# A minibinder on the helical face of a winged helix-turn-helix regulator

The surface that this binder covers lies on the helices near the C-terminus of a winged helix-turn-helix transcriptional regulator from Haloferacales. It is a strip of valine, leucine and isoleucine side chains, joined by a tyrosine and bordered by charged and polar residues. The binder is a helical miniprotein of 93 residues.

Target sequence: MLEPRQLNEADREILDELHEGRASPSYLSEQTGVEQTYINQRLRRLDEHGHVDNLARGLWELVDDPRDADGAGDEDDVEELKRHVRAAGEAIEEQDVDALRRHVRAAYEVISDE

Starting binder sequence: SDEFKKYRPIILILYSKVLGEEGKLKEMAKELEKGIKYLKKQIEKVKDEEIKKELEKLVKNLEKELKEAKEGKYEFDLEKMKEHFKILKKLAN

Predicted starting complex, target first:
Amino acid sequence: MLEPRQLNEADREILDELHEGRASPSYLSEQTGVEQTYINQRLRRLDEHGHVDNLARGLWELVDDPRDADGAGDEDDVEELKRHVRAAGEAIEEQDVDALRRHVRAAYEVISDE
Amino acid sequence: SDEFKKYRPIILILYSKVLGEEGKLKEMAKELEKGIKYLKKQIEKVKDEEIKKELEKLVKNLEKELKEAKEGKYEFDLEKMKEHFKILKKLAN
């Protein structure tokens, strides 16, 4: 899966258009101003990593936007959980119940926000 | 993700103990039962037999706390929470 920072401007524009609906490479080229050959290259890269899918009639559809909470958010959620778990452990050692409550509640919100 | 699933039981169990500290024992029981269910699923995936035995013992202790919460008898114990947290962290290594 691609990280959001591995996306270039063309990738972002393609993904933005695909949020509006299924699109052909020629339509994407028209909307983005990017040459169709390059559009196809980026679409194949996105497809290779499971972010878009090529339908039977040469249309492309969005499957998993690496910028969305599901893809990029999963790694961000894990890092956020690690931070709060570490802070909770420190709060336990310091017997700081208020800090413990804050970090455990924050972590609970992360796992509940699906 | 598989890593996210390892953290889920840890957070649910810790959160249940915070609810217990606040005297919200019905809510504690709800979250603790959920946390135990997820913990059991993750224990099945643990390859290290010594860690697996520690986690299984923890499940038995947590089931006692669940019973206490349901009966309105749970008393928060920070030292016990500390001990349980040390064992839970081994799940996410």

All structures and effects on binding described here are computed by a structure prediction model, not measured at the bench.

At the outset, binder helix 1 runs from the target's Val78 and Ile111, past its Tyr108 and Val104, to its Arg101. Helix 4 covers the target from Val85 to Gln95, and helix 2 reaches the target's Tyr108. Each mutant is made from the best design so far, called the incumbent. Its mutations come as a pair, so any division of credit or blame is an inference. Residues belong to the binder unless assigned to the target.

## The nonpolar strip and its flanks

The first mutant combines Arg8Ser and Ile11Glu, and predicted affinity falls. Both sites are on helix 1, where Arg8 only grazes target Ile111, while Ile11 rests against target Ala107, Tyr108 and Ile111. The mutant cannot be placed reliably on the target, so its contacts are unknown. A carboxylate among these nonpolar groups would probably give up its water without finding a compensating partner.

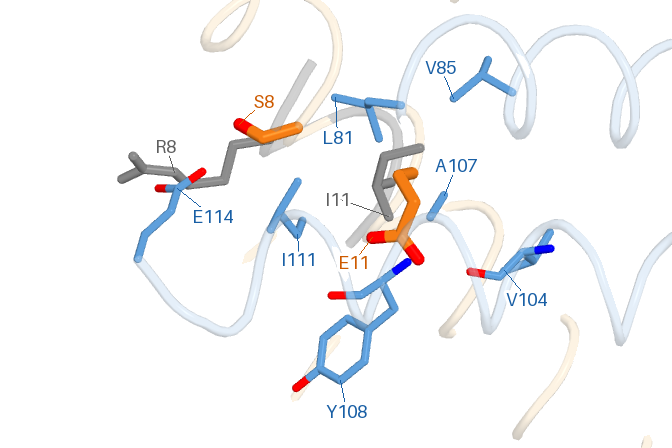
Ile11Glu and Arg8Ser near target Ala107, Tyr108 and Ile111, with old side chains in gray, new ones in orange and target residues in blue. Dashes in these pictures mark polar contacts in a single prediction; the text goes by what most predictions agree on, which may be fewer bonds.

Leu12Tyr with Leu14Phe is inferior by the score. In the incumbent's helix 1, Leu12 lies against target Tyr108 and Ile111, and Leu14 against target Val104. Aromatic rings are larger and less adaptable than leucine and might hold the helices apart, although there is no dependable model of the complex to show this.

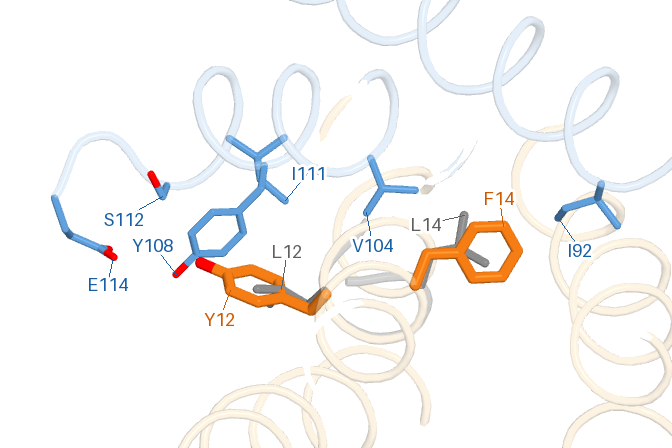
Leu12Tyr and Leu14Phe beside target Val104, Tyr108 and Ile111.

With Lys34Glu and Phe85Met, predicted binding is reduced. Lys34, on helix 2, has no lasting contact with the target, whereas Phe85, on helix 4, covers target Val85, Gly89 and Ile92. A glycine leaves a shallow hollow on a helix that a flat ring can fill. Methionine may fill it less well, but the mutant's placement is uncertain, and the charge reversal could also contribute.

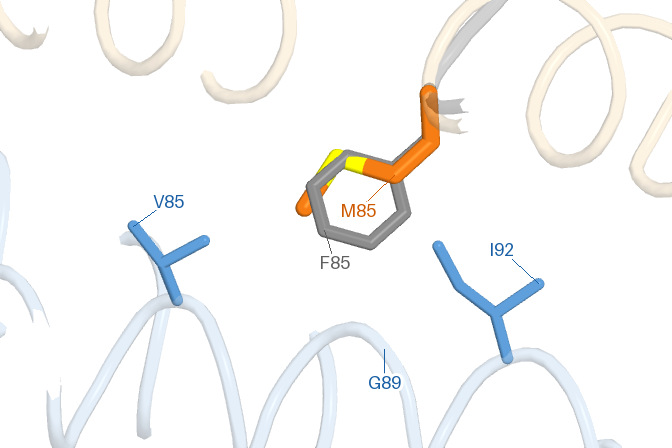
Phe85Met, overlaid on the incumbent's pose, with target Val85, Gly89 and Ile92.

Predicted affinity falls with Tyr15Lys and Val18Leu. Along helix 1, Tyr15 spans target Val104 and Tyr108, and Val18 meets target Arg101 and Val104. The new contacts are unresolved. Lysine gives up the aromatic surface and could bring positive charge near the target's arginines, while leucine needs more room than valine.

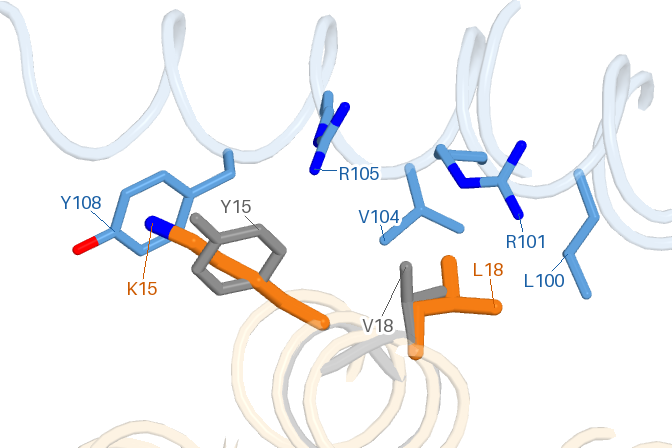
Val18Leu and Tyr15Lys, set on the incumbent's pose, with target Arg101, Val104, Arg105 and Tyr108.

The mutant carrying Ile11Phe and Tyr15Trp is inferior by the score. The original residues sit one helical turn apart, and both touch target Tyr108. No trustworthy arrangement emerges for the larger pair. Since both replacements are hydrophobic, crowding is a likelier explanation than polarity.

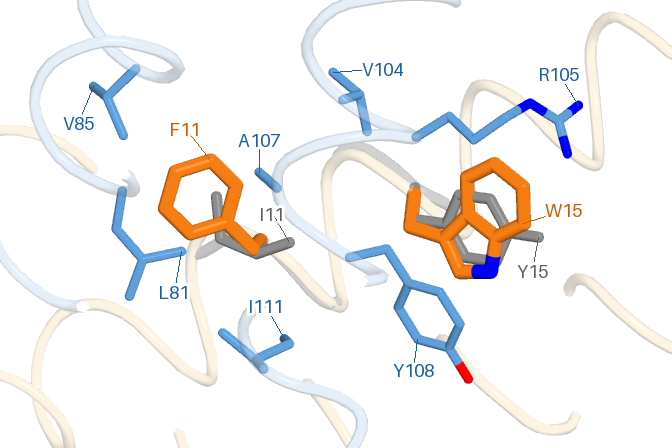
Ile11Phe and Tyr15Trp facing target Val104, Ala107, Tyr108 and Ile111.

## The charged border and the neighbouring core

Arg8Tyr together with Glu22Trp reduces predicted binding. Arg8 has little contact to lose, but Glu22, near the end of helix 1, forms salt bridges with target Arg101 and Arg105. Where the new rings would lie is unclear. Tryptophan cannot supply the negative charge, which plausibly accounts for part of the loss.

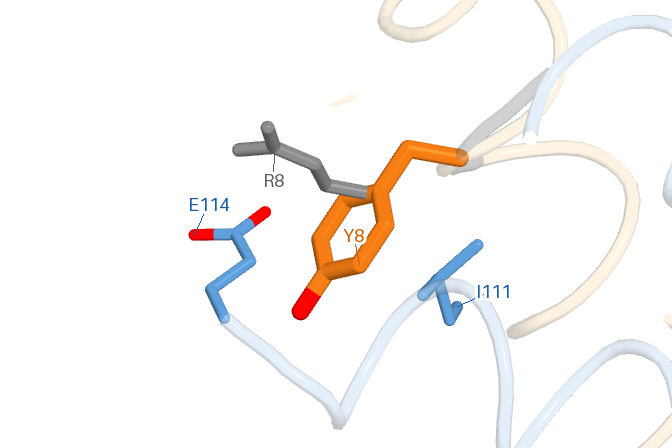
Arg8Tyr, superimposed on the incumbent's pose, near target Ile111 and Glu114.

When Ile11Phe is paired with Phe85Leu, predicted affinity falls. This mutant adds bulk opposite target Ala107 and removes the ring over target Gly89, and its binding geometry is undetermined. Both mutants containing Phe11 are inferior, which suggests limited space there without establishing it.

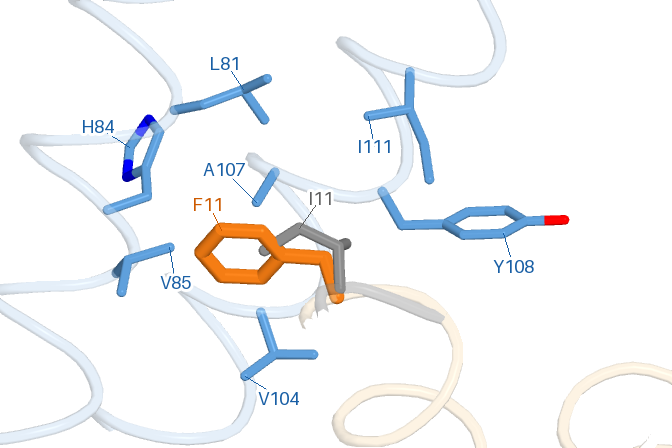
Ile11Phe, placed on the incumbent's pose, among target Leu81, Val85, Ala107 and Ile111.

Glu21Arg with Lys82Phe leaves predicted binding essentially unchanged, and the starting design remains the incumbent. Glu21, on helix 1, touches target Val97 and pairs with target Arg101. Lys82, on helix 4, lies along target Ile92 and pairs with target Glu93. Neither replacement can keep its salt bridge, and the mutant has no well-defined placement, so the contacts do not explain the neutral result.

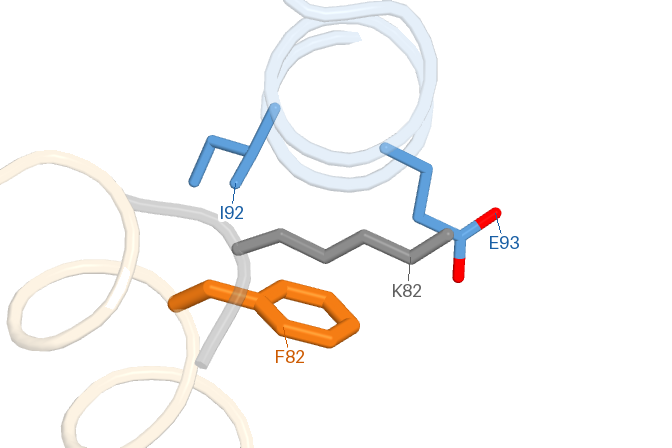
Lys82Phe next to target Ile92 and Glu93.

## The central contacts and the patch around target Val97

With Ile11Val and Leu78Phe, predicted affinity rises sharply, and this mutant becomes the incumbent. Val11, one carbon smaller than isoleucine, still meets target Ala107, Tyr108 and Ile111. On helix 4, Leu78 touches only the target's loop residue Gln95, whereas Phe78 also reaches target Val97.

Elsewhere, Val18 gains target Leu100, Met81 gains target Ile92, and the backbone of Ser1 hydrogen-bonds to target Asp74. A smaller residue at the centre and a longer reach at the edge may together let the binder settle more closely.

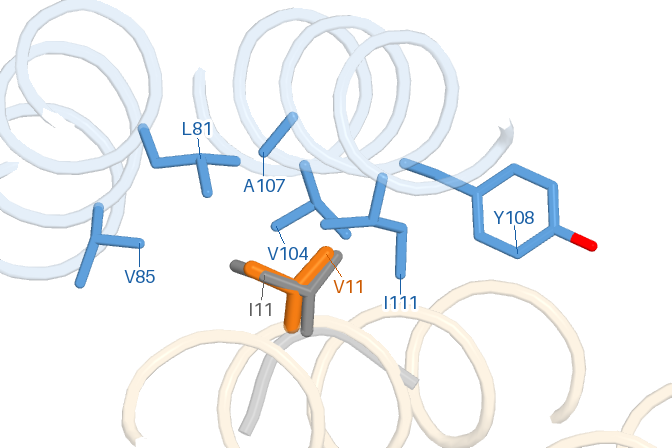
Ile11Val opposite target Ala107, Tyr108 and Ile111.

Tyr7Glu with Tyr15Phe is far inferior to the new incumbent by the score. On helix 1, Tyr7 covers target Leu81, Lys82 and Val85, and Tyr15 now contacts target Val104, Arg105 and Tyr108. The mutant yields no reliable complex. Exchanging a ring for a short acid on a largely nonpolar patch seems the more disruptive change, though the lost hydroxyl at position 15 may matter too.

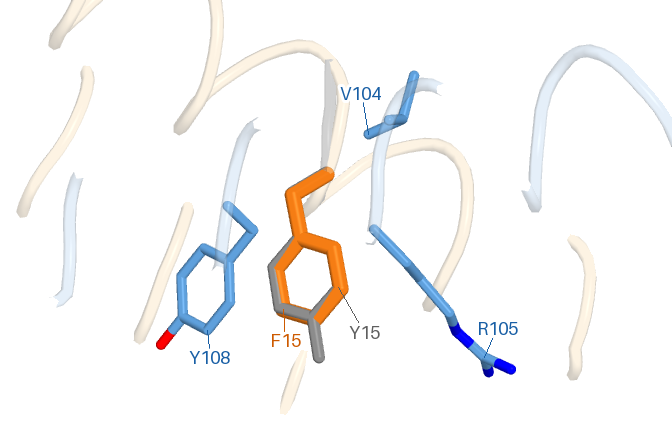
Tyr15Phe, overlaid on the incumbent's pose, with target Val104, Arg105 and Tyr108.

Predicted binding is greatly reduced by Leu14Ile and Glu21Lys. Ile14 still touches target Val104 and Lys21 still touches target Val97, but the salt bridge to target Arg101 is gone. Ser1 also loses its hydrogen bonding to target Asp74, and Tyr7 its contact with target Leu81. Charge reversal is an obvious suspect, yet the earlier mutant containing Glu21Arg matches its own incumbent, so charge alone is an incomplete explanation.

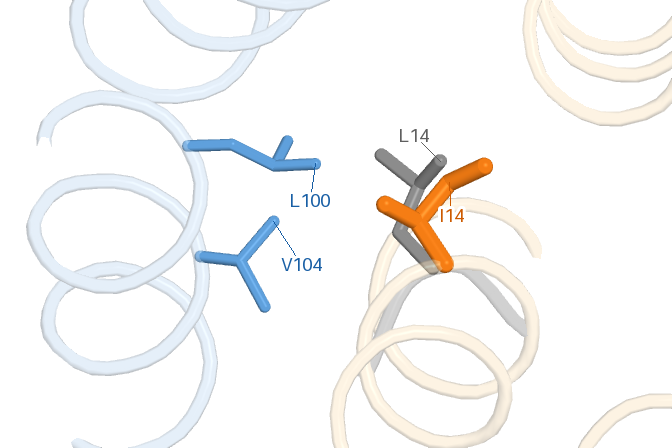
Leu14Ile near target Leu100 and Val104, with the incumbent laid onto the mutant's pose.

## Around target Tyr108 and Ile92

Leu14Val with Glu31Leu is superior by the score, and both mutations are carried forward. Val14 keeps the contact with target Val104. On helix 2, Glu31 both touches and hydrogen-bonds to target Tyr108, while Leu31 keeps only the packing. A nonpolar neighbour may suit this ring better because it costs less to withdraw from water.

Lys5 gains contact with target His19, including a hydrogen bond to its backbone, and Lys24 no longer sits near the like charge of target Arg105. These changes may help offset the separation of Tyr7 from target Leu81 and of Met81 from target Leu100.

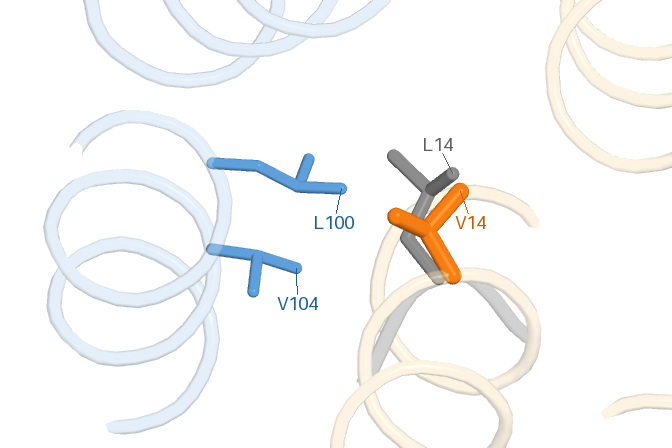
Leu14Val beside target Leu100 and Val104, with the earlier binder superimposed on the new pose.

Phe78Met and Phe85Tyr improve predicted binding, giving a new incumbent. Met78 retains target Gln95 and Val97 and adds target Ile92, perhaps because a flexible chain follows the surface better than a ring. Tyr85 stays over target Gly89 and Ile92, and exchanges packing against target Val85 for a hydrogen bond to that residue's backbone. On helix 1, Phe4 gains target Val110 and Tyr7 recovers target Leu81, while Lys5 loses its hydrogen bond to target His19.

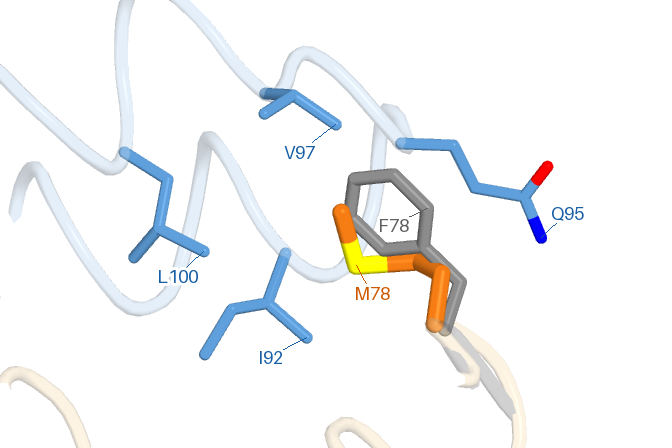
Phe78Met among target Ile92, Gln95, Val97 and Leu100, with the earlier binder laid onto the new pose.

## The rim of the interface

Predicted affinity falls steeply with Glu3Leu and Met78Leu. Near the start of helix 1, Leu3 preserves the contact with target Val78 but cannot form the salt bridge to target Lys82. Leu78 touches only target Gln95, giving up target Ile92 and Val97, and Phe4 parts from target Val110. Both ends of the interface thus lose interactions, and either could be responsible.

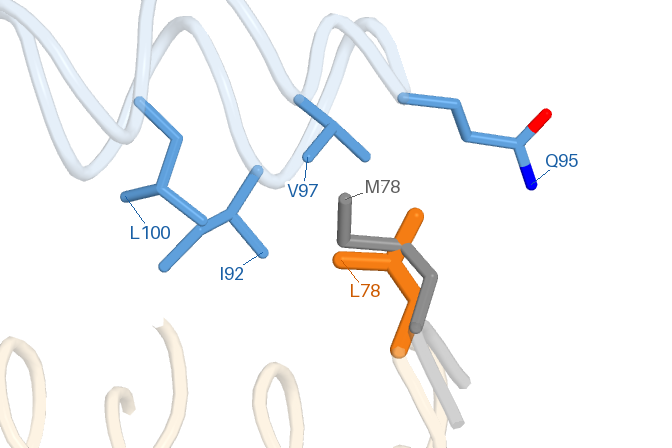
Met78Leu with target Ile92, Gln95, Val97 and Leu100.

Leu31Glu and Met78Leu, both returns to starting residues, give a mutant that is far inferior by the score. Glu31 regains its hydrogen bond to target Tyr108, but Leu78 again falls short of target Ile92 and Val97. The binder shifts on the target, and Phe4 loses target Val110. Leucine is at least as hydrophobic as methionine, so any shortcoming at position 78 is probably one of shape and reach.

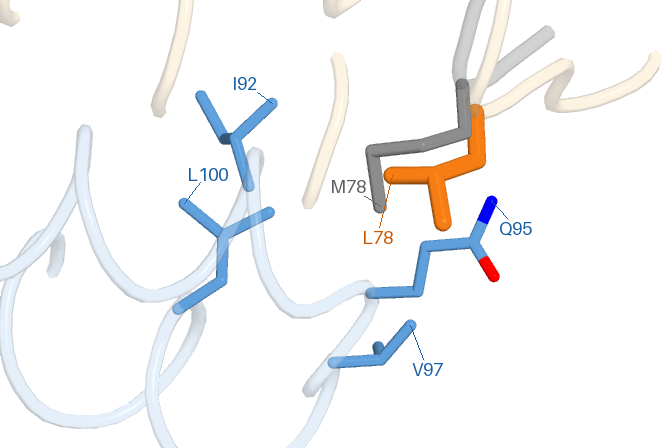
Met78Leu facing target Ile92, Gln95 and Val97.

With Glu22Thr and Leu31Glu, predicted binding is much reduced. The short, neutral Thr22 merely brushes target Arg101, and the salt bridges to target Arg101 and Arg105 disappear. Glu31 hydrogen-bonds to target Tyr108 once more, and Phe4 again loses target Val110. Whichever mutation matters more, the restored hydrogen bond does not make up the difference.

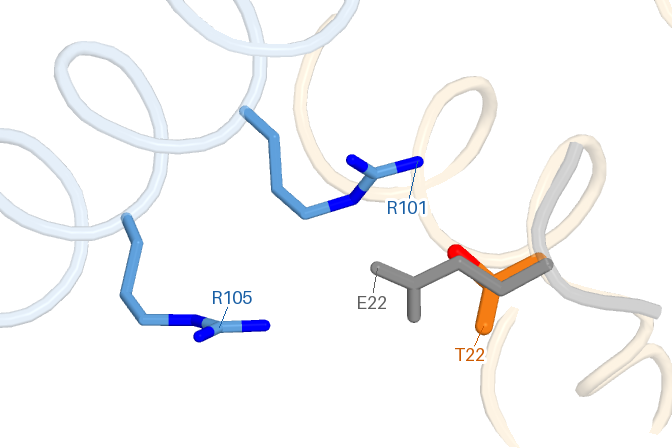
Glu22Thr near target Arg101 and Arg105.

## The interface as a whole

The best design carries Ile11Val, Leu14Val, Glu31Leu, Leu78Met and Phe85Tyr. It is far superior to the starting design by the score, and its interface is predicted with confidence.

Final binder sequence: SDEFKKYRPIVLIVYSKVLGEEGKLKEMAKLLEKGIKYLKKQIEKVKDEEIKKELEKLVKNLEKELKEAKEGKYEFDMEKMKEHYKILKKLAN

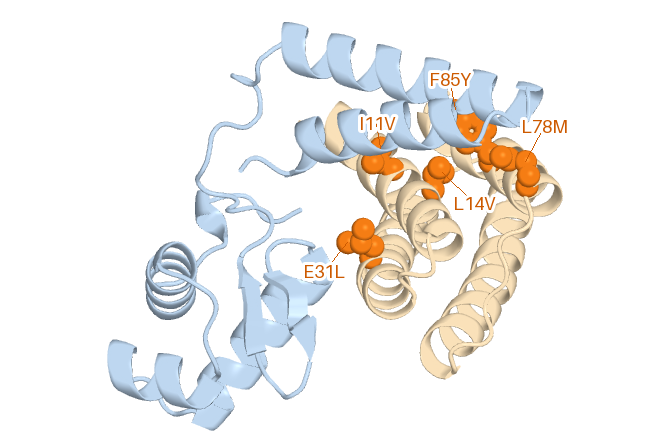
The final complex, with the target in pale blue, the binder in pale orange and side chains that differ from the start as orange spheres.

At the centre, the predictions favor compact nonpolar side chains: valine at position 11 against target Ala107, Tyr108 and Ile111, and valine at 14 against target Val104. Around them, the best design retains Phe4, Tyr7, Leu12, Tyr15 and Val18, and covers target Tyr108 with leucine at 31. On helix 4, they favor a long hydrophobic residue at 78 that reaches target Val97, ideally also target Ile92, and an aromatic ring at 85 over target Gly89, with tyrosine adding a hydrogen bond to the target's backbone.

At the rim, the predictions favor keeping Glu22 opposite target Arg101 and Arg105, and Glu3 opposite target Lys82. The case for the salt bridges of Glu21 and Lys82 is less clear. With the caution that every mutation is judged alongside another, they argue against added bulk in the middle of helix 1, new charges on the nonpolar strip, a return to leucine at 78, and loss of the ring at 85.